# A nanobody against a Halorubrum DUF2249 protein

The surface this nanobody covers consists mainly of a proline-containing loop and neighbouring helices, where hydrophobic side chains lie among charged ones. It belongs to our target, a DUF2249 domain-containing protein from Halorubrum.

Target sequence: MELETTALERTDAPADRPVETLDVRELGPPEPLRQTLELLADLPDETVLVQRNDRAPQFLYPKLDDRGYAHETVETDDAVVTAIWDEEDDAGGADGTAEVGDR

Starting nanobody: EVQLLESGGGEVQPGGSLRLSCAASGFTFDPYWMSWYRQAPGKQREWVSTIITDGSTYYAESVKGRFTISRDNAKNTLYLQMSSLRAEDTAVYYCARFDGPHDYDRGAKPAHVWGQGTLVTVKP

Backbone model:
């Protein structure tokens, strides 16, 4: 708990939101990817997900991008931690959706 | 057209052994990740084991040392050899096919293809 909280503080993730954790370090493929994406789909938009992995989850990143999640990965002594949060709830994504403005 | 059919389930005493098979049709095994999952009554489906394209194998902690995943690409068949069976291994066992890292490219979907399952009952 404290290691995950400390790692989260090293990221740009919002600090005052609910936090959900998922430890995938003992899981084999495809479970780190599957469980992370399926959990994100079930979580409230304001919740920050913290994934603990034994390596950087390189196949996850494009899938997060495609789903509108911000993410940041940091290394700790015993895990590679990725914080994941919905960028639309940060109110920062308006410039990327200007599809209506050119009409 | 793509189908996975599990077989080999049945009743067994504690400490016993079973070998499950998953016959695939409509595709060739070689490029896919193949997995076993199980679902006990009233519980969520849980991952059991995976074999990937280079032959590497992976196991859930609860089955390590007792279960062995393998495949025979010539027969298009996936296997799970189970030994030292316990009551908590009672479940419907499913095989699944994944297109590796691409299976989730279109959102948070479940495994690309699932079988219908075979029941394993370990008697109390």
């Amino acid at each position: 708990m404290e290691l995950e909280t400390t790692a989260l503080e090293r990221t740009d993730a919002p600090a005052d939101r609910p936090v959900e954790t998922l430890d995938v370090r003992e899981l084999g493929p495809p479970e780190p990817l599957r469980q992370t994406l399926e959990l994100l789909a079930d979580l409230p938009d304001e919740t920050v997900l913290v994934q603990r992995n034994d390596r950087a989850p390189q196949f996850l990143y494009p899938k997060l991008d495609d789903r509108g999640y911000a993410h940041e990965t940091v290394e700790t002594d015993d895990a590679v931690v990725t914080a994941i949060w919905d960028e639309e709830d940060d109110a920062g994504g308006a410039d990327g959706t200007a599809e209506v403005g050119d009409r | 057209e793509v189908q996975l059919l599990e077989s080999g389930g049945g009743e067994v005493q504690p400490g016993g052994s079973l070998r499950l098979s998953c016959a695939a049709s409509g595709f060739t095994f070689d490029p896919y990740w193949m997995s076993w999952y199980r679902q006990a009554p009233g519980k969520q489906r849980e991952w059991v084991s995976t074999i990937i394209t280079d032959g590497s194998t992976y196991y859930a902690e609860s089955v390590k040392g007792r279960f062995t995943i393998s495949r025979d690409n010539a027969k298009n068949t996936l296997y799970l050899q189970m030994s030292s069976l316990r009551a908590e291994d009672t479940a419907v066992y499913y095989c699944a096919r994944f297109d590796g890292p691409h299976d989730y490219d279109r959102g948070a979907k479940p495994a690309h293809v699932w079988g219908q399952g075979t029941l394993v009952t370990v008697k109390p």

All structures and binding effects here are computed, not measured. Numbering runs sequentially along each chain, without an antibody scheme. Each trial changes the binder and is compared with the baseline, the best design so far.

## The helical face and its surroundings

Is binding impaired by H102D? No, it is predicted to be preserved, and the baseline stays. This CDR3 histidine only grazes target K63. Aspartate could in principle pair with that lysine, but it makes no lasting contact.

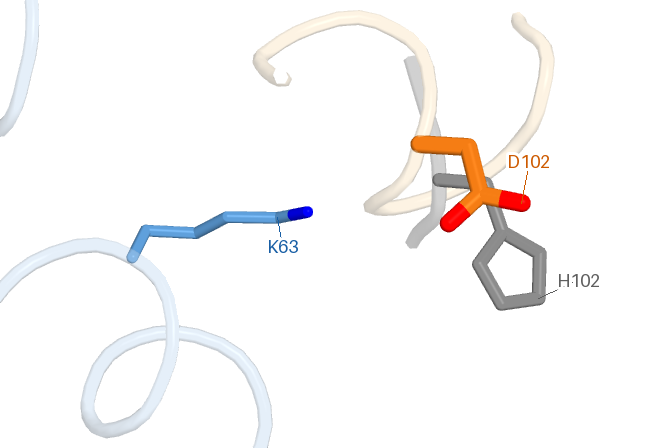
H102D near target K63, with the old side chain gray, the new one orange and the target blue. Only one of the repeated predictions is pictured each time, with dashes for its possible hydrogen bonds; the text counts only contacts that most of the models share.

Does Y58I+A108W strengthen binding? No, predicted binding stays about the same, and neither change is kept. The binder sits differently, with CDR2 position 58 leaving target G28 and P29 for F59. In CDR3, W108 brushes target E26, L27 and Q35, where alanine had no steady partner.

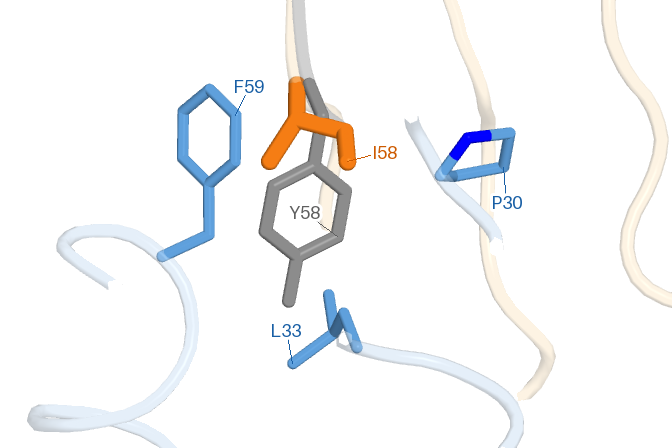
Y58I with target P30, L33 and F59, the old binder overlaid on the new pose.

Does R106Y compromise binding? Yes, predicted binding is weaker. Either side chain only skims target R67, but the rest of CDR3 trades contacts. Binder A108 and P110 gain some, while P101 loses its backbone hydrogen bond to target K63 and binder Y104 comes off target R34 and L37. The losses may outweigh the gains.

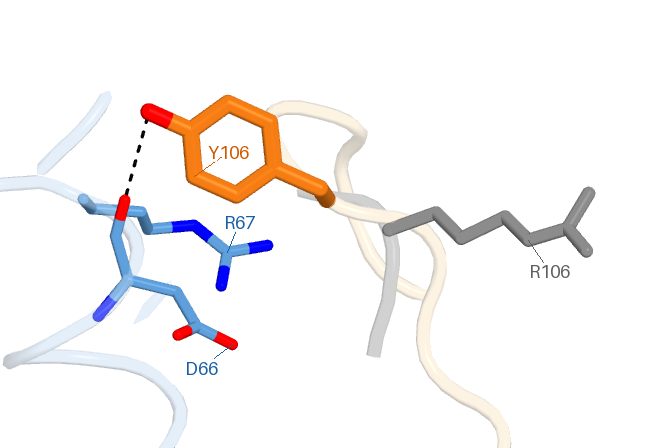
R106Y beside target D66 and R67.

Should F98M+Y104G be considered a gain-of-binding variant? No, it is predicted to lose heavily. In the baseline's CDR3, F98 rests on target P30. Binder Y104 lies against target L33, R34, L37 and K63 and hydrogen-bonds to E38 and, through its backbone, R67. With both rings gone, the binder has no reliable placement, and this pair alone cannot apportion blame.

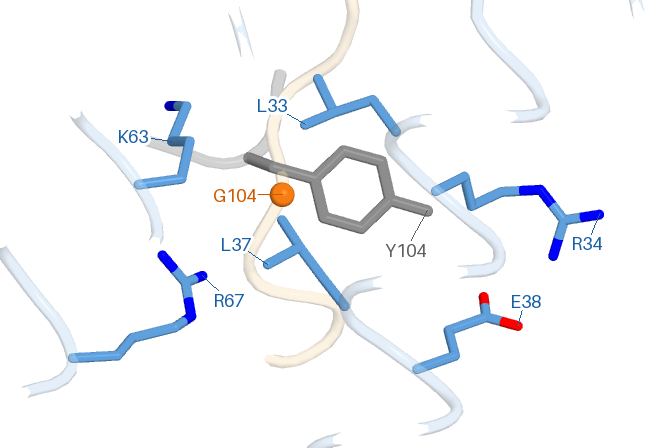
Y104G with target L33, R34, L37, E38, K63 and R67.

Would A108W+P110Y count as affinity-maturing? No, it sharply erodes predicted affinity. Binder A108 has no steady contact and P110 only grazes target E38, so lost contacts hardly explain why the variant cannot be placed confidently. Added bulk or the loss of proline's rigidity might disturb CDR3.

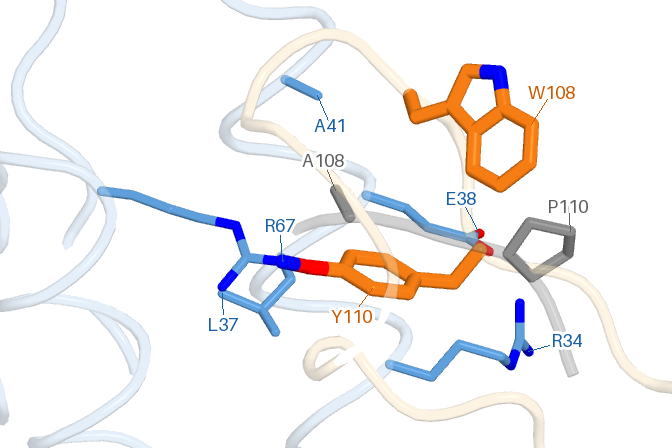
A108W+P110Y with target R34, L37, E38, A41 and R67.

## Around the target's proline loop

Is T50W expected to keep, gain or lose binding? It is likely to lose a great deal. In CDR2, T50 nestles against target P29 and hydrogen-bonds to its backbone. Tryptophan lacks the hydroxyl and is probably too large here, and no convincing complex emerges.

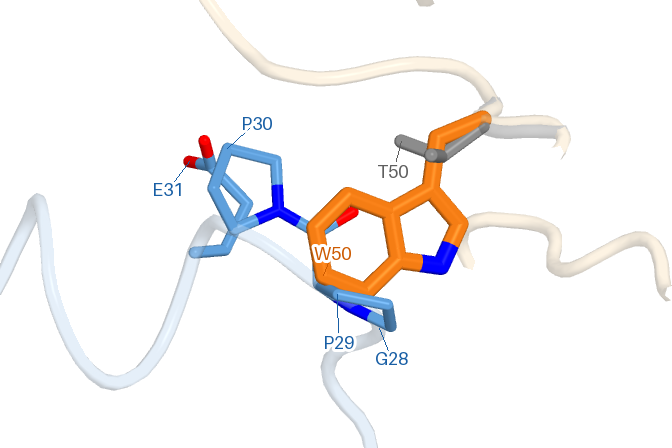
T50W overlaid on the earlier pose, with target G28, P29, P30 and E31.

Is binding impaired by F98M alone? Yes, it is predicted to be impaired, and the binder's placement becomes uncertain. Aromatic rings stack well on proline, so flexible methionine is probably a poorer partner for target P30.

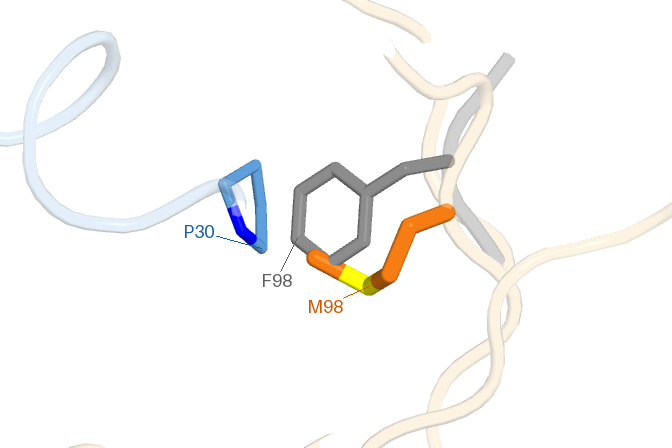
F98M beside target P30.

Does Y59N+K109D strengthen binding? No, predicted binding gets much weaker, with no dependable pose. In the baseline, CDR2's Y59 just reaches target E26, and CDR3's K109 has no steady partner. These contacts do not explain the loss, and either change could be responsible.

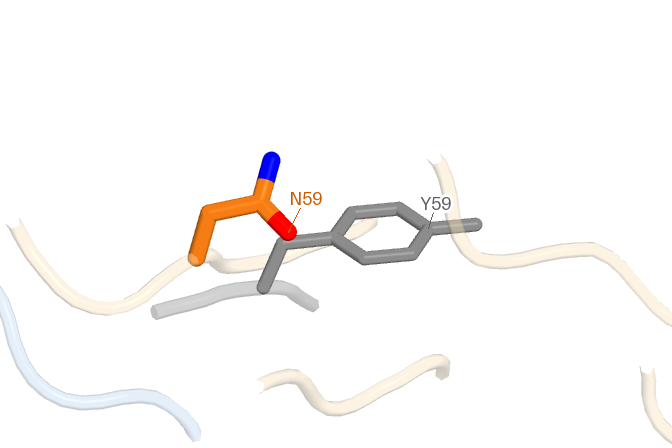
Y59N, with no target residue close enough to draw.

## CDR3 and CDR2 across the site

Does Y104G alone compromise binding? It doesn't; it strengthens predicted binding and becomes the baseline. Glycine gives up tyrosine's broad contacts and only brushes target D66 and R67. The binder shifts, bringing its F98 onto target L33 and R34 and its P101 onto target L33, although losses include the salt bridge from binder D105 to target K63.

Removing the tyrosine may let CDR3 settle differently against the helix. If that arrangement relies on binder F98, it would explain why the same glycine fares so badly alongside F98M.

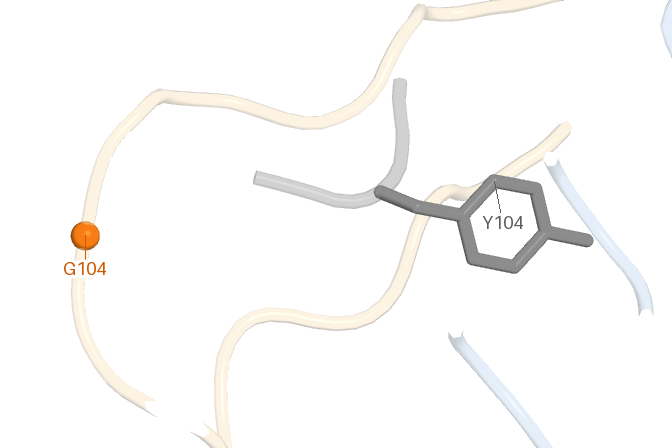
Y104G, the old binder overlaid on the new pose, with no target residue close enough to draw.

Should P101S be considered a gain-of-binding variant? No, it is predicted to be neutral, so proline stays. Proline lies against target L33, L37 and K63, whereas serine scarcely reaches K63. Gains elsewhere may compensate, including binder W33 on target L33 and binder I52 on target F59.

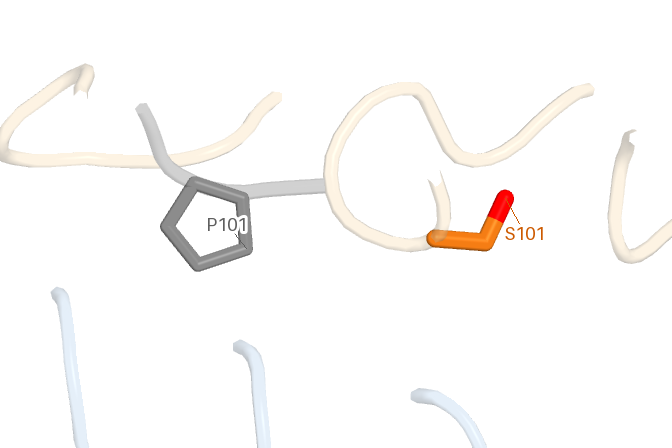
P101S, the old binder overlaid on the new pose, with no target residue in drawing range.

Would T50L be an affinity-maturing change? No, predicted affinity falls steeply, and no reliable pose remains. Leucine is much smaller than tryptophan, but it too is bulkier than threonine and cannot supply the side-chain hydrogen bond to target P29.

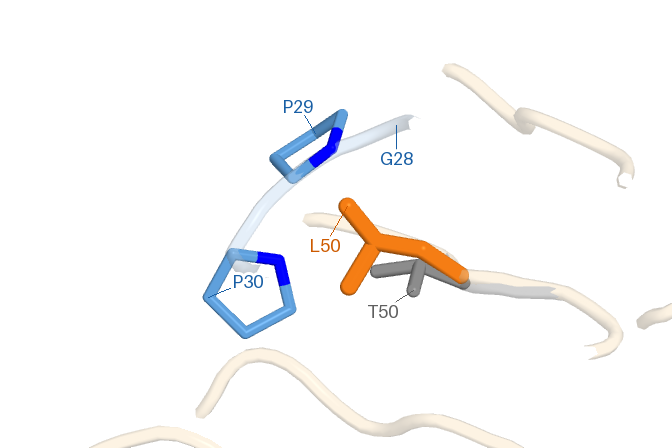
T50L overlaid on the earlier pose, with target G28, P29 and P30.

Is D103F+A108Y expected to keep, gain or lose binding? It is likely to gain, and both changes join the baseline. Binder D103 forms a salt bridge with target K63 but sits near the negative charge of target D66. Phenylalanine rests against D66 instead. Binder Y108 only grazes target R67, losing alanine's backbone hydrogen bond. Relief of repulsion is a plausible cause, though neither change is tested alone.

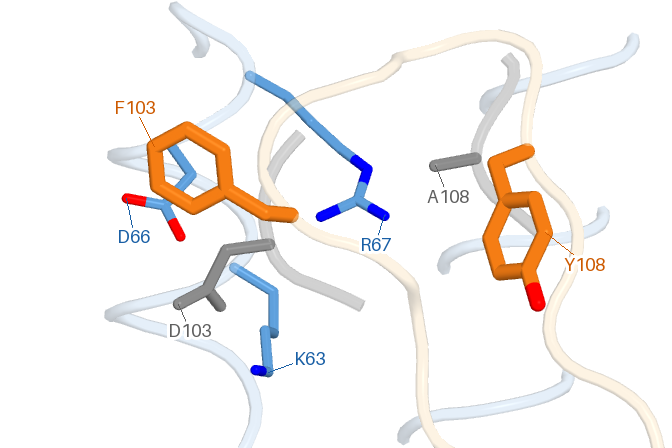
D103F+A108Y with target K63, D66 and R67.

Is binding impaired by S35N+Y58V? Yes, severely, according to the prediction. In CDR1, serine's light touch on target P29 and P30 narrows to P30 alone, while binder position 58 moves from target P29 to F59 in a different pose. Y58I+A108W makes a similar move without penalty, so that switch alone does not explain the loss.

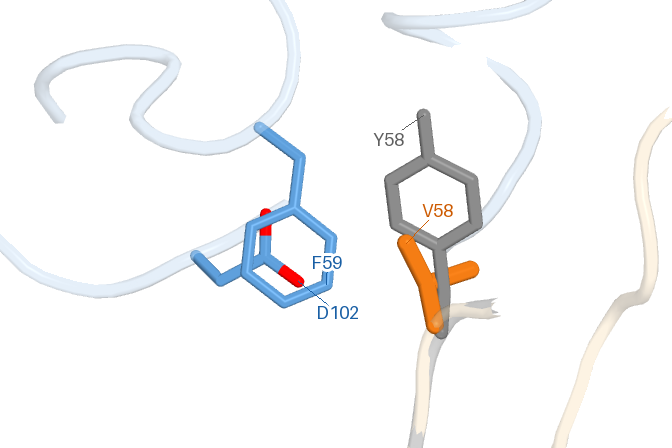
Y58V with target F59 and target D102, the old binder overlaid on the new pose.

Does T50V strengthen binding? No, predicted binding gets far weaker, and the binder cannot be placed with confidence. Valine nearly matches threonine's shape but has a methyl in place of the hydroxyl. That points to the hydrogen bond with target P29 as what all three replacements are missing.

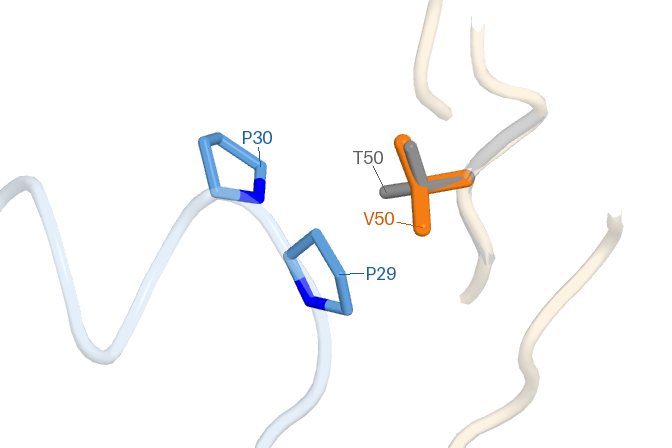
T50V overlaid on the earlier pose, with target P29 and P30.

## CDR3 at the target's leucine patch

Does G100M compromise binding? It doesn't; predicted binding strengthens, and the change is carried forward. Glycine has no steady contact, whereas methionine reaches target L33, L37 and K63, taking over L33 and K63 from binder P101. Its flexible, nonpolar side chain probably suits the leucines and the lysine's hydrocarbon stem.

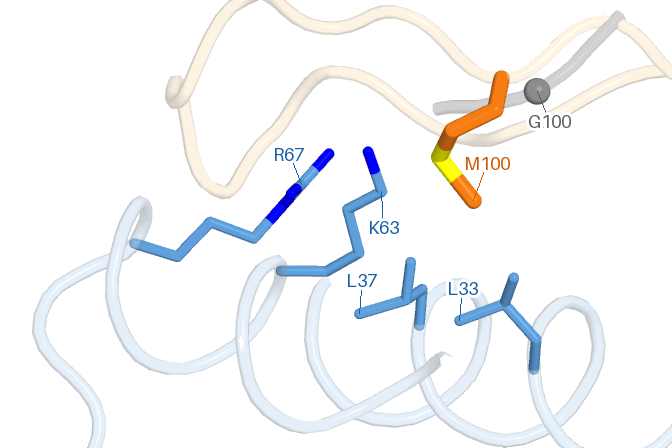
G100M with target L33, L37, K63 and R67.

Should P101Y be considered a gain-of-binding variant? No, the predicted loss is large. Proline now only brushes target R67, and tyrosine finds no steady partner. Binder R106 trades a hydrogen bond to target G68 for one to R67, and binder K109 comes off target E38. Since serine is tolerated in an earlier baseline, tyrosine's bulk may matter more than the missing proline.

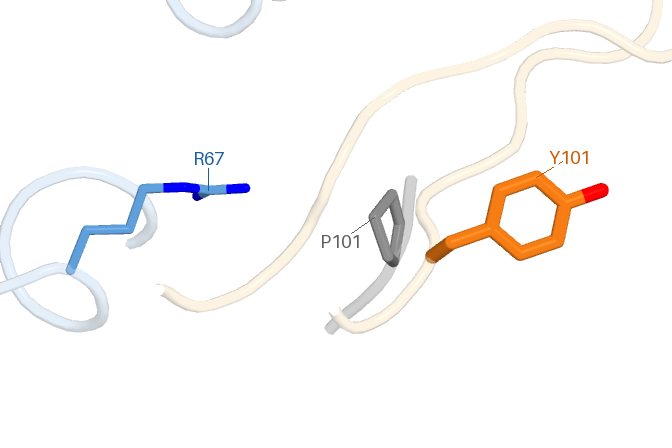
P101Y near target R67.

## What this surface wants

The best design carries G100M+D103F+Y104G+A108Y. It ranks far above the start in predicted binding, with a confidently modelled interface.

Its sequence: EVQLLESGGGEVQPGGSLRLSCAASGFTFDPYWMSWYRQAPGKQREWVSTIITDGSTYYAESVKGRFTISRDNAKNTLYLQMSSLRAEDTAVYYCARFDMPHFGDRGYKPAHVWGQGTLVTVKP

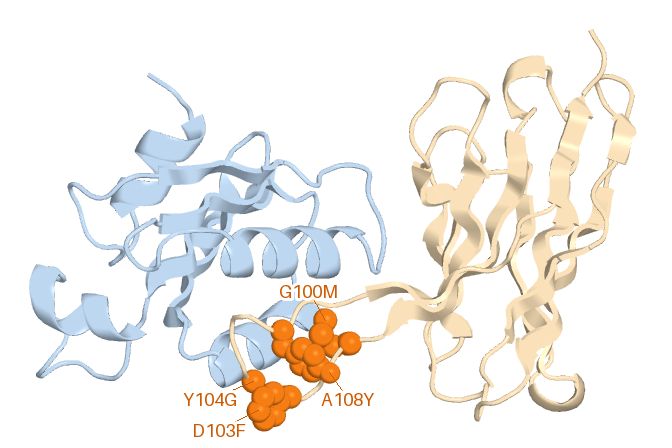
The final complex, with the target pale blue, the binder pale orange and side chains that differ from the start as orange spheres.

Around the target's loop, from L27 to E31, the predictions favor aromatic binder residues: W33, Y37, W47, Y58 and F98. Of these, only F98 is tested alone, and it outperforms methionine. Binder position 50 calls for threonine's small size and hydroxyl.

On the helices, they favor a flexible hydrophobic side chain at binder position 100 against target L33 and L37, glycine over tyrosine at binder position 104, and F103 with Y108 as a pair. Binder P110 also covers target R34 and L37. Positive charges complete the modelled interface, with binder R106 pairing with target D45 and D86, and binder K109 with target D42.

The predictions argue against hydrophobic replacements for binder T50 and against tyrosine at binder positions 101 or 106. More tentatively, they discourage an acidic side chain beside target D66.